# Substitutions in a minibinder against a Fusarium reductase

The target was 3-oxoacyl-[acyl-carrier protein] reductase from the Fusarium oxysporum species complex.

Target sequence: MSERSNALFPGVALVTGAASGIGRQVAISFAIEGCRRLALFDKDSTGLNDTKATIKTTSGDANPDVFIRHVDNLDTYEVSRNMELAIKHFGRIDYAVNCAGIYGPTKQSHEVTPEEFDHVINTNFRGLWLFTREELKYMTSQDVGVTHDGRPGFRGSIVNVGSNLGLVGKPKTPVYSASKAAIISLTRSDAIDYAKDQIRVNCVCPGVIE

Starting binder sequence: MRMKIEIVSQDQNDNVEESEFEVKAEKVEEAIKKFVKLLLDRDVDTFEEIKEEMKKIIKEVEES

Predicted structure:
């Protein structure tokens, strides 16, 4: 049946943090749902290669074009350069999912060093912002995308992966929690600012409930 | 054990709303990937449609 080639996601997907966890699973799920053009970013090259291999195995004869880039999101130039390469390869980015992050130290605020603080903030928040800054730059300059059913699409669509800890508290997670709250706030501001450009910006915040 | 998932979403009028859902802990990853895809999908535009589809997703993943 040729309907799989016209499945839910006919455009180009970009997933950061794609080597493991939620990002890996989202990347695989895109391919299962018929996305054939995927850009996958992470600094863990082994994990990225594993994600790509799983996609290729799971996709059978569909043979999606999986473009992986090993990117340190602490490095502004690596982020911008590798985004440029993904755009050169695919021509556009339609769906972006920003998942990269680290938990950091489990300590009270006065026990966290400034270096530990900087590492968590720069990885989780600044790194995500660097990616979404680039995604928005390219999305604002591209035409609205195609949809699986022919309706007008978005110029772009972004999902940031936050955390419930950005909304509620947990002991000994001050820096992680602050970094995830910053992502939620960024999402709200970008959603407002880019609505006029037909760009959707949303956030999913996983958490733990008892 | 159930886990909470919070969603910050935008509707067809570009308003922003926060919603909350619960799912069995072992099904969180499956729910999250389906939520992400729903939020990227053009098919649902109102907050009510988004919330209804997410409730259906939770039911589906918990029954699988």
């Amino acid at each position: 049946m040729s309907e799989r080639s016209n499945a839910l996601f006919p455009g180009v997907a970009l997933v950061t943090g794609a080597a493991s966890g939620i990002g890996r699973q989202v990347a695989i799920s895109f391919a299962i749902e018929g996305c054939r053009r995927l850009a996958l970013f992470d600094k863990d090259s082994t994990g990225l290669n594993d994600t790509k291999a799983t996609i290729k195995t799971t996709s059978g004869d569909a043979n999606p074009d999986v473009f992986i880039r090993h990117v340190d999101n602490l490095d502004t130039y690596e982020v911008s350069r590798n985004m440029e390469l993904a755009i050169k390869h695919f021509g556009r980015i339609d769906y972006a999912v920003n998942c990269a992050g680290i938990y950091g130290p489990t300590k009270q605020s006065h026990e966290v060093t400034p270096e530990e603080f900087d590492h968590v903030i720069n990885t989780n928040f600044r790194g995500l912002w660097l990616f979404t800054r680039e995604e928005l730059k390219y999305m604002t300059s591209q035409d609205v995308g195609v949809t699986h059913d022919g309706r007008p699409g978005f110029r772009g669509s972004i999902v940031n992966v936050g955390s419930n800890l950005g909304l509620v508290g947990k002991p000994k997670t001050p820096v992680y929690s602050a970094s995830k709250a910053a992502i939620i706030s960024l999402t709200r501001s970008d959603a407002i600012d880019y609505a006029k450009d037909q760009i959707r910006v949303n956030c999913v915040c996983p958490g733990v409930i008892e | 054990m159930r886990m909470k998932i919070e969603i910050v979403s935008q509707d067809q009028n570009d308003n922003v709303e926060e919603s909350e859902f619960e799912v069995k802990a072992e099904k969180v990853e499956e729910a999250i990937k389906k939520f992400v895809k729903l939020l990227l999908d053009r098919d649902v535009d109102t907050f009510e449609e988004i919330k209804e589809e997410m409730k259906k997703i939770i039911k589906e993943v918990e029954e699988s």

All structures and outcomes here were computed predictions, and none was tested by experiment.

## 1. Q10N

Q10N, in the binder's first strand, left predicted binding about the same. Gln10 had rested against target Ala191 and hydrogen-bonded to the backbone of Ala191 and Val201. The shorter asparagine no longer reached Val201, but it kept the Ala191 contacts and a bond from its own backbone to target Asn202, which apparently sufficed. The starting sequence remained the working design.

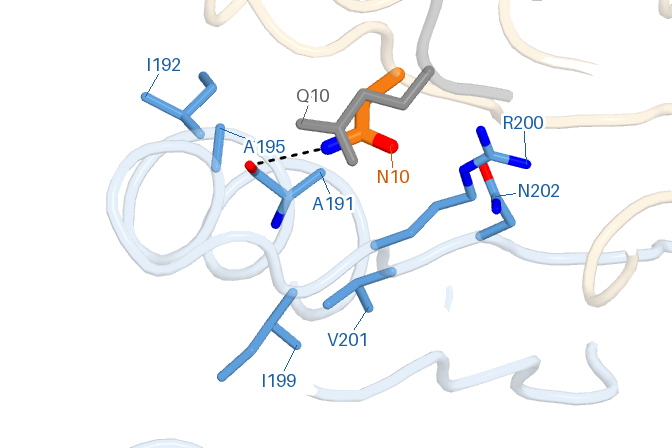
Q10N near target Ala191, Val201 and Asn202, with the old side chain in gray, the new one in orange and target residues in blue. Throughout, dashed lines are the polar contacts of just the one model drawn; only those that persist from model to model count as bonds in the text.

## 2. D14G

D14G, in the second strand, brought a predicted gain. Asp14 had lain against target Ala195, whereas glycine only grazed Ala191, Ile192 and Ala195. Elsewhere, the backbone of binder Asp41 acquired a hydrogen bond to target Arg200. A carboxylate is costly to shield from water, so removing it from this nonpolar patch may have helped. The mutant became the working design.

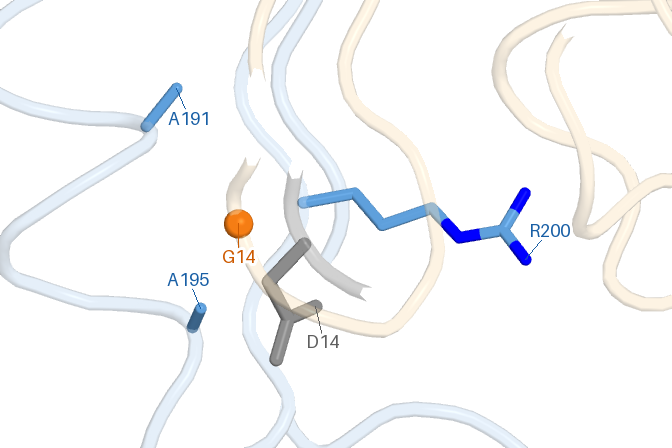
D14G with target Ala191, Ala195 and Arg200.

## 3. V36Y

V36Y, in the binder's first helix, caused a large predicted loss. Val36 had nestled among target Val26, Val97 and Val159. The mutant could not be placed reliably on the target, so the tyrosine's contacts were unknown. A bulky ring with a polar tip probably could not fit a hydrophobic site that had suited valine. The working design kept Val36.

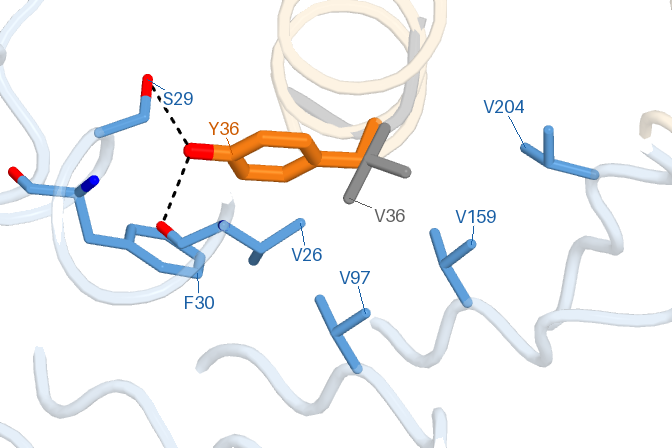
V36Y with target Val26, Phe30, Val97 and Val159.

## 4. E6K/K33H

The double mutant E6K/K33H made no appreciable difference to the prediction. In the first strand, Lys6 gave up the glutamate's contact with target Asn164 but still touched Leu167 and bonded, backbone to backbone, with Cys205. Such strand pairing uses no side-chain atoms, which may explain why reversing the charge was tolerated. In the binder's helix, His33 retained the lysine's contact with target Gln25 and added Val26. Neither substitution was carried forward.

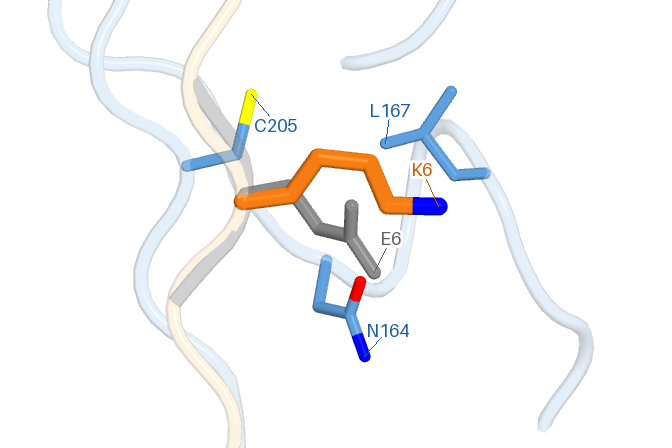
E6K beside target Asn164, Leu167 and Cys205.

## 5. K37M

With K37M, in the first helix, came a predicted gain. Lys37 had touched target Phe9, hydrogen-bonded to Ser29 and formed a salt bridge with target Glu33. Methionine surrendered those polar bonds and settled against target Phe9, Ser29 and Phe30, while binder Asp41 lost its backbone bond to target Arg200. A flexible nonpolar chain seemed to suit these aromatic rings well enough to outweigh the missing bonds. K37M joined D14G in the working design.

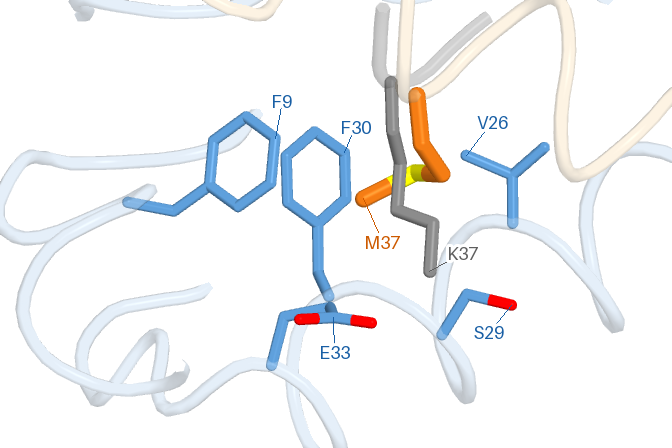
K37M among target Phe9, Ser29, Phe30 and Glu33.

## 6. Q10Y/R42G

Q10Y/R42G resulted in a predicted loss. Tyr10 spread across target Thr187, Arg188, Ala191, Val201 and Asn202 but lacked the glutamine's hydrogen bonds to the target backbone. In the loop after the binder's first helix, Arg42 had touched target Thr147 and Phe154 and bonded to the backbone of Pro152, although it lay near the like charge of Arg151. Glycine made only faint contact there. Both substitutions removed polar bonds, so this mutant could not show which was responsible, and it was set aside.

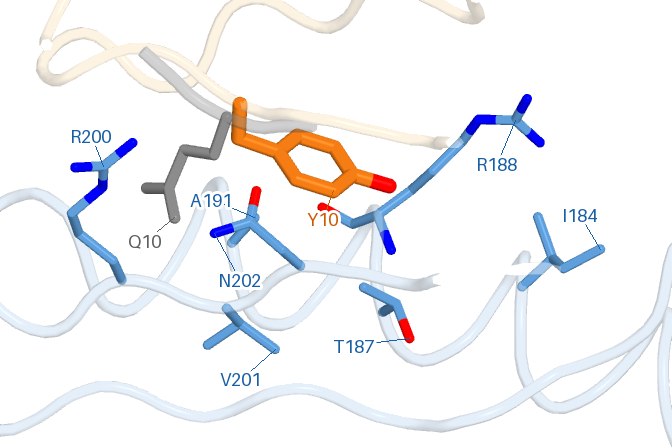
Q10Y with target Thr187, Arg188, Ala191, Val201 and Asn202.

## 7. K4Y/L39Q

K4Y/L39Q registered a predicted loss and was not kept. In the first strand, Lys4 had paired its backbone with target Gly207, whereas Tyr4 lost that bond and merely brushed Pro206 and Gly207. In the helix, Gln39 touched target Asn202 as leucine had, but binder Ile32 lost contact with target Val204. Frayed strand pairing or a polar amide on the helix's hydrophobic face could each have contributed.

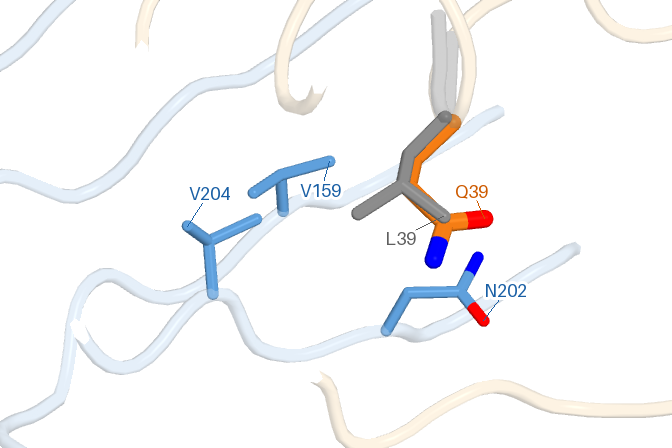
L39Q near target Val159, Asn202 and Val204.

## 8. I5A/R42W

For I5A/R42W, the outcome was a predicted loss. Binder position 5, in the first strand, hardly met the target as either isoleucine or alanine, so its interface contacts explained little. Trp42 lost the arginine's contacts with target Thr147, Pro152 and Phe154 and only skimmed Arg151 and Arg200. The large ring may have found no useful seat, or alanine may have weakened the binder's own strand. The working design stayed as it was.

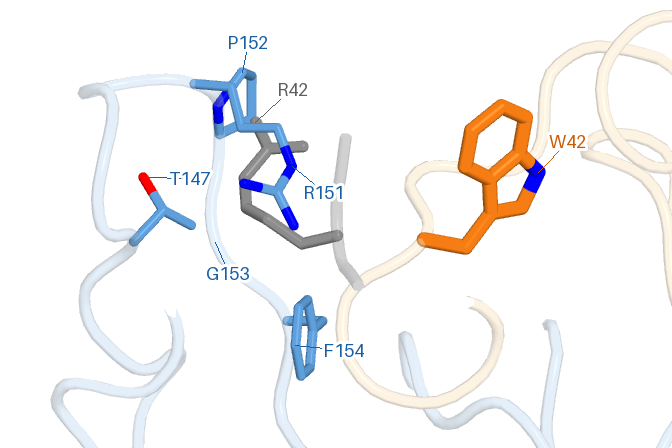
R42W with target Thr147, Arg151, Pro152 and Phe154.

## 9. Q10W

Q10W on its own produced a predicted loss. Tryptophan lay against target Ala191, Ala195, Ile199, Arg200 and Val201 and still bonded to the Val201 backbone, but the glutamine's hydrogen bonds with Ala191 and Asn202 were gone. Since asparagine had been tolerated, the site appeared to prefer a slim amide to a broad ring, even one that touched more of the target. Gln10 was retained.

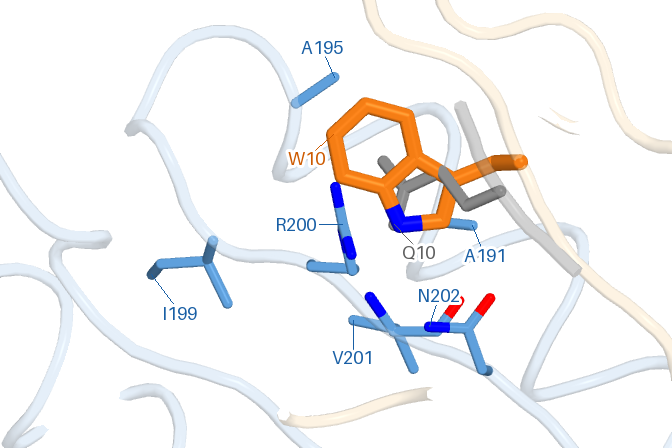
Q10W among target Ala191, Ala195, Ile199, Arg200 and Val201.

## 10. E29D

E29D, in the first helix, was neutral in the prediction. Glu29 had made only glancing contact with target Gly21 and Gln25, and the shorter aspartate had no consistent partner. A residue so peripheral presumably had little to lose. The substitution was not adopted.

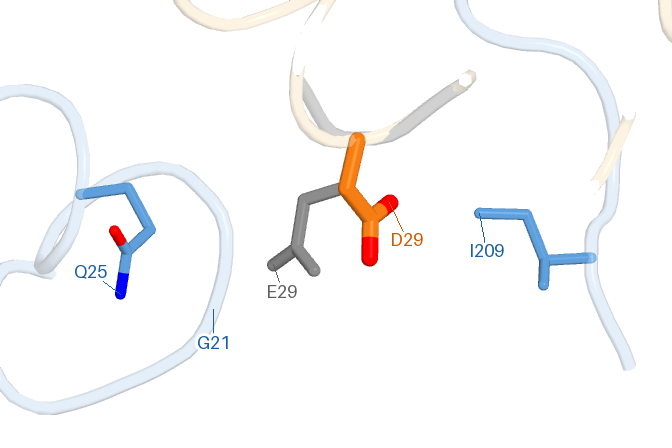
E29D with target Gly21, Gln25 and Ile209.

## 11. Q10F/D45V

Q10F/D45V led to a predicted loss and was dropped. Phe10 touched target Thr187, Arg188, Ala191 and Asn202, but its ring could not reproduce the glutamine's side-chain hydrogen bonds. In the binder's loop, Val45 forfeited the aspartate's salt bridge with target Arg200 and found nothing in its place. The two effects could not be separated, although tyrosine, tryptophan and phenylalanine at position 10 had now all accompanied predicted losses.

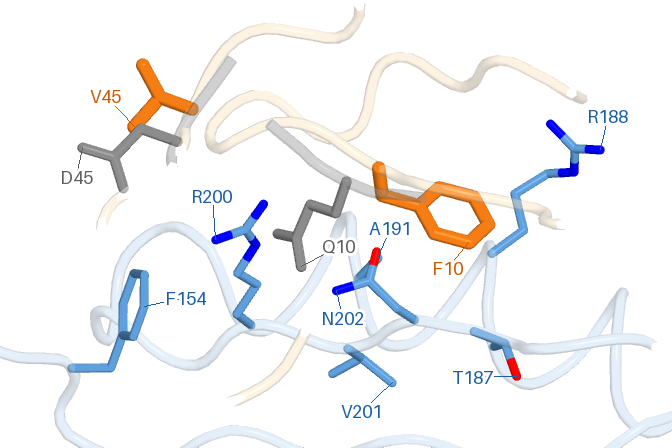
Q10F/D45V with target Arg188, Ala191, Arg200 and Asn202.

## 12. E6K

E6K, this time alone, gave neither a predicted gain nor a loss. Lysine again let go of target Asn164 while preserving the Leu167 contact and the backbone pairing with Cys205. This supported the inference that the sign of the charge mattered little here. The working design was unchanged.

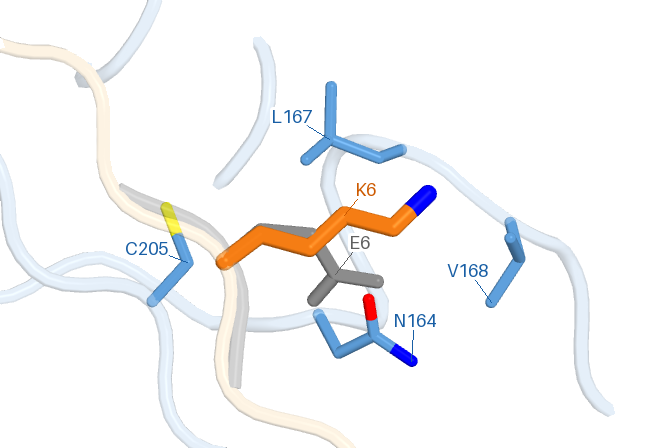
E6K near target Asn164, Leu167, Val168 and Cys205.

## 13. M37T

M37T incurred a predicted loss. Where methionine had spanned target Phe9, Ser29 and Phe30, threonine reached only Phe9. Lysine had offered length with a charge, and threonine lacked both, so the comparison suggested that this site rewarded length and nonpolar character together. Threonine is also less comfortable in a helix. Met37 stayed.

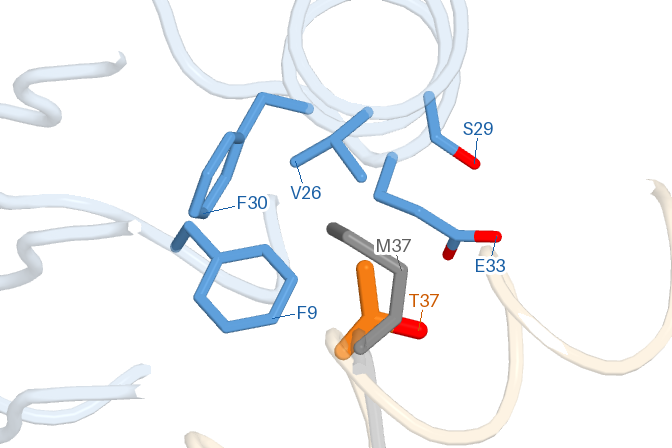
M37T with target Phe9, Ser29 and Phe30.

## 14. E6T/R42G

E6T/R42G yielded a predicted gain. Thr6 kept the contact with target Leu167 and the backbone pairing with Cys205, and it hydrogen-bonded to Asn164, which glutamate had merely touched. Threonine also favors strands. Gly42 gave up the arginine's contacts with target Thr147, Pro152 and Phe154 but removed a positive charge from beside Arg151. Meanwhile, binder Leu39 and Leu40 gained contacts with target Val159 and Val97, respectively.

Either substitution could have helped, since neither was tested alone, but Gly42 was evidently compatible with a predicted gain despite the earlier result of Q10Y/R42G. Both entered the working design.

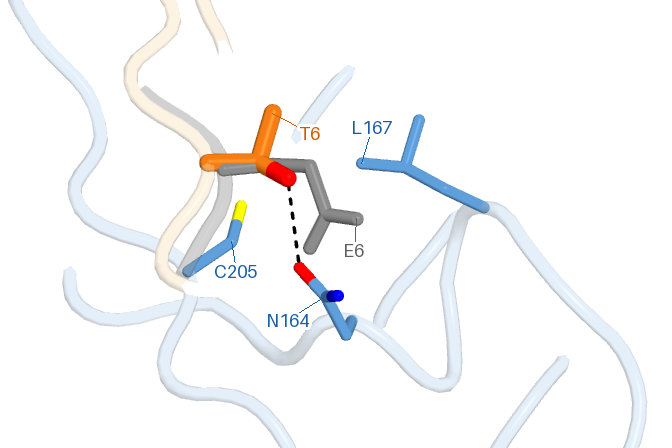
E6T beside target Asn164, Leu167 and Cys205.

## 15. D43K

After D43K, in the binder's loop, predicted binding held steady. Asp43 had formed a salt bridge with target Arg151 while sitting close to the negative Asp149. Lysine still touched Arg151 but had neither the bridge nor the acid-to-acid repulsion, and those changes may have cancelled. The working design retained Asp43.

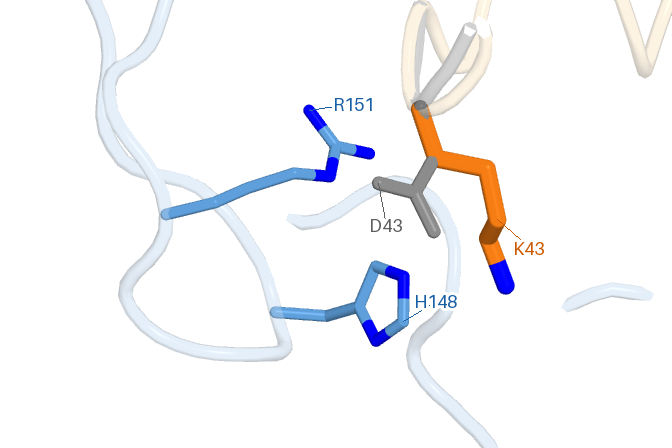
D43K with target His148 and Arg151.

## 16. V8R

V8R, in the first strand, came with a large predicted loss. Val8 had leaned against target Arg188 while pairing its backbone with Cys203. Arginine preserved the pairing but put a positive charge next to Arg188. In the second strand, binder Val16 and Glu18 lost their packing against target Arg188 and Leu167, respectively. Repulsion and added bulk probably disturbed the whole patch, and the mutant was discarded.

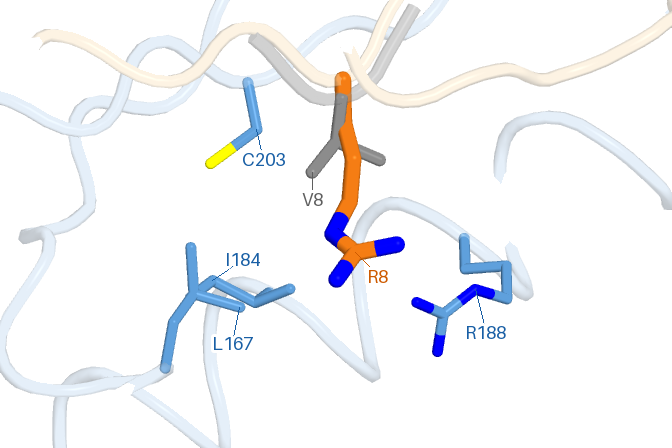
V8R among target Leu167, Ile184, Arg188 and Cys203.

## 17. I7W

I7W, in the first strand, was predicted to bind about as well as the working design. Ile7 had rested on target Val204, whereas tryptophan touched and hydrogen-bonded to Asn202. Binder Ser9 gained bonds to target Val201 and Asn202 as binder Gln10 lost its bonds to Ala191 and Val201. This looked like an even exchange, suggesting that nearby hydrogen bonds could stand in for the glutamine's. Ile7 was kept.

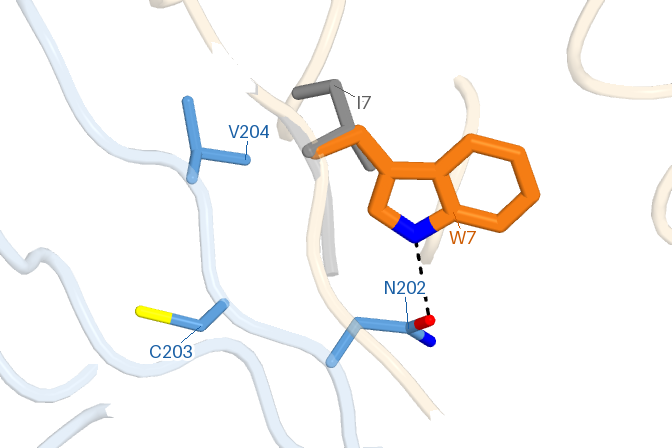
I7W beside target Asn202, Cys203 and Val204.

## 18. I7L/E18R

I7L/E18R left the prediction essentially unchanged. Leu7 covered target Val204 as isoleucine had. In the second strand, Arg18 maintained contact with target Leu167 but lost the glutamate's salt bridge to Arg188. Unless leucine had compensated, that bridge seemed to contribute little. Neither substitution was taken up.

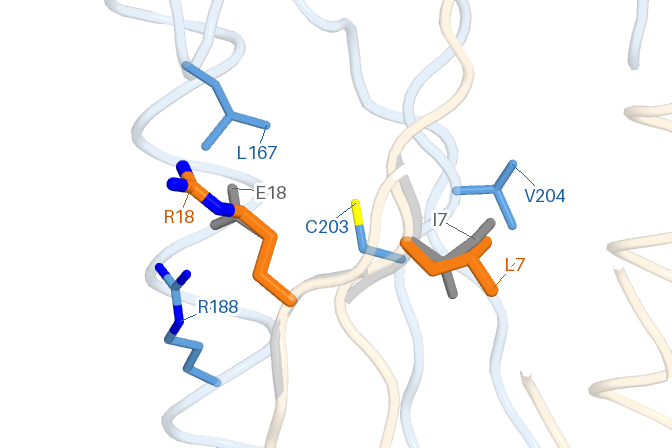
I7L/E18R with target Leu167, Arg188, Cys203 and Val204.

## The final design and what the predictions favored

The best design of the series carried E6T/D14G/K37M/R42G. It showed a large predicted gain over the start, and its interface was modelled with confidence.

Final binder sequence: MRMKITIVSQDQNGNVEESEFEVKAEKVEEAIKKFVMLLLDGDVDTFEEIKEEMKKIIKEVEES

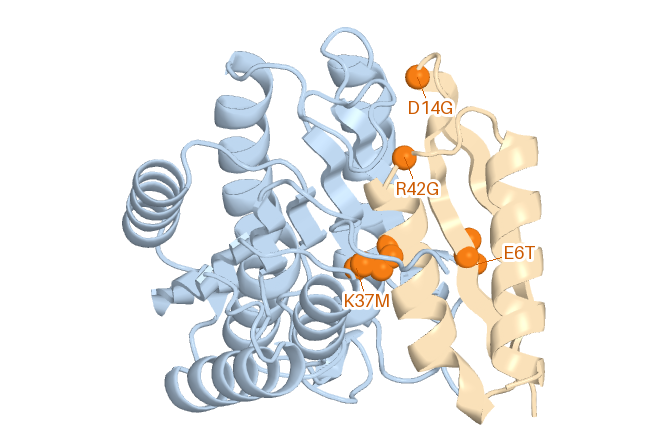
The whole final complex, with the target in pale blue, the binder in pale orange and the side chains that differ from the start as orange spheres.

The predictions favored a binder whose first strand paired with the target backbone, joining binder positions 4, 6 and 8 to target Gly207, Cys205 and Cys203. Position 6 tolerated either charge, and a threonine bonding to target Asn164 was favored together with Gly42. Position 7 accepted several hydrophobic side chains, position 8 suited a compact valine, and position 10 did best with an amide able to bond to the target backbone. At position 14, glycine was preferred to an acid beside target Ala195.

The other main support was the hydrophobic face of the binder's first helix: Ile32, Val36, Met37, Leu39 and Leu40. Here the predictions favored a small nonpolar residue at 36, among the target's valines, and a long nonpolar one at 37, reaching target Phe9 and Phe30. Salt bridges from binder positions 18, 37 and 43 appeared dispensable, while the one from Asp45 was never tested alone.

The changes to avoid, by these predictions, were above all a bulky ring at binder position 36 and a large positive side chain at 8 beside target Arg188, followed by aromatic residues at 10 and a short polar residue at 37.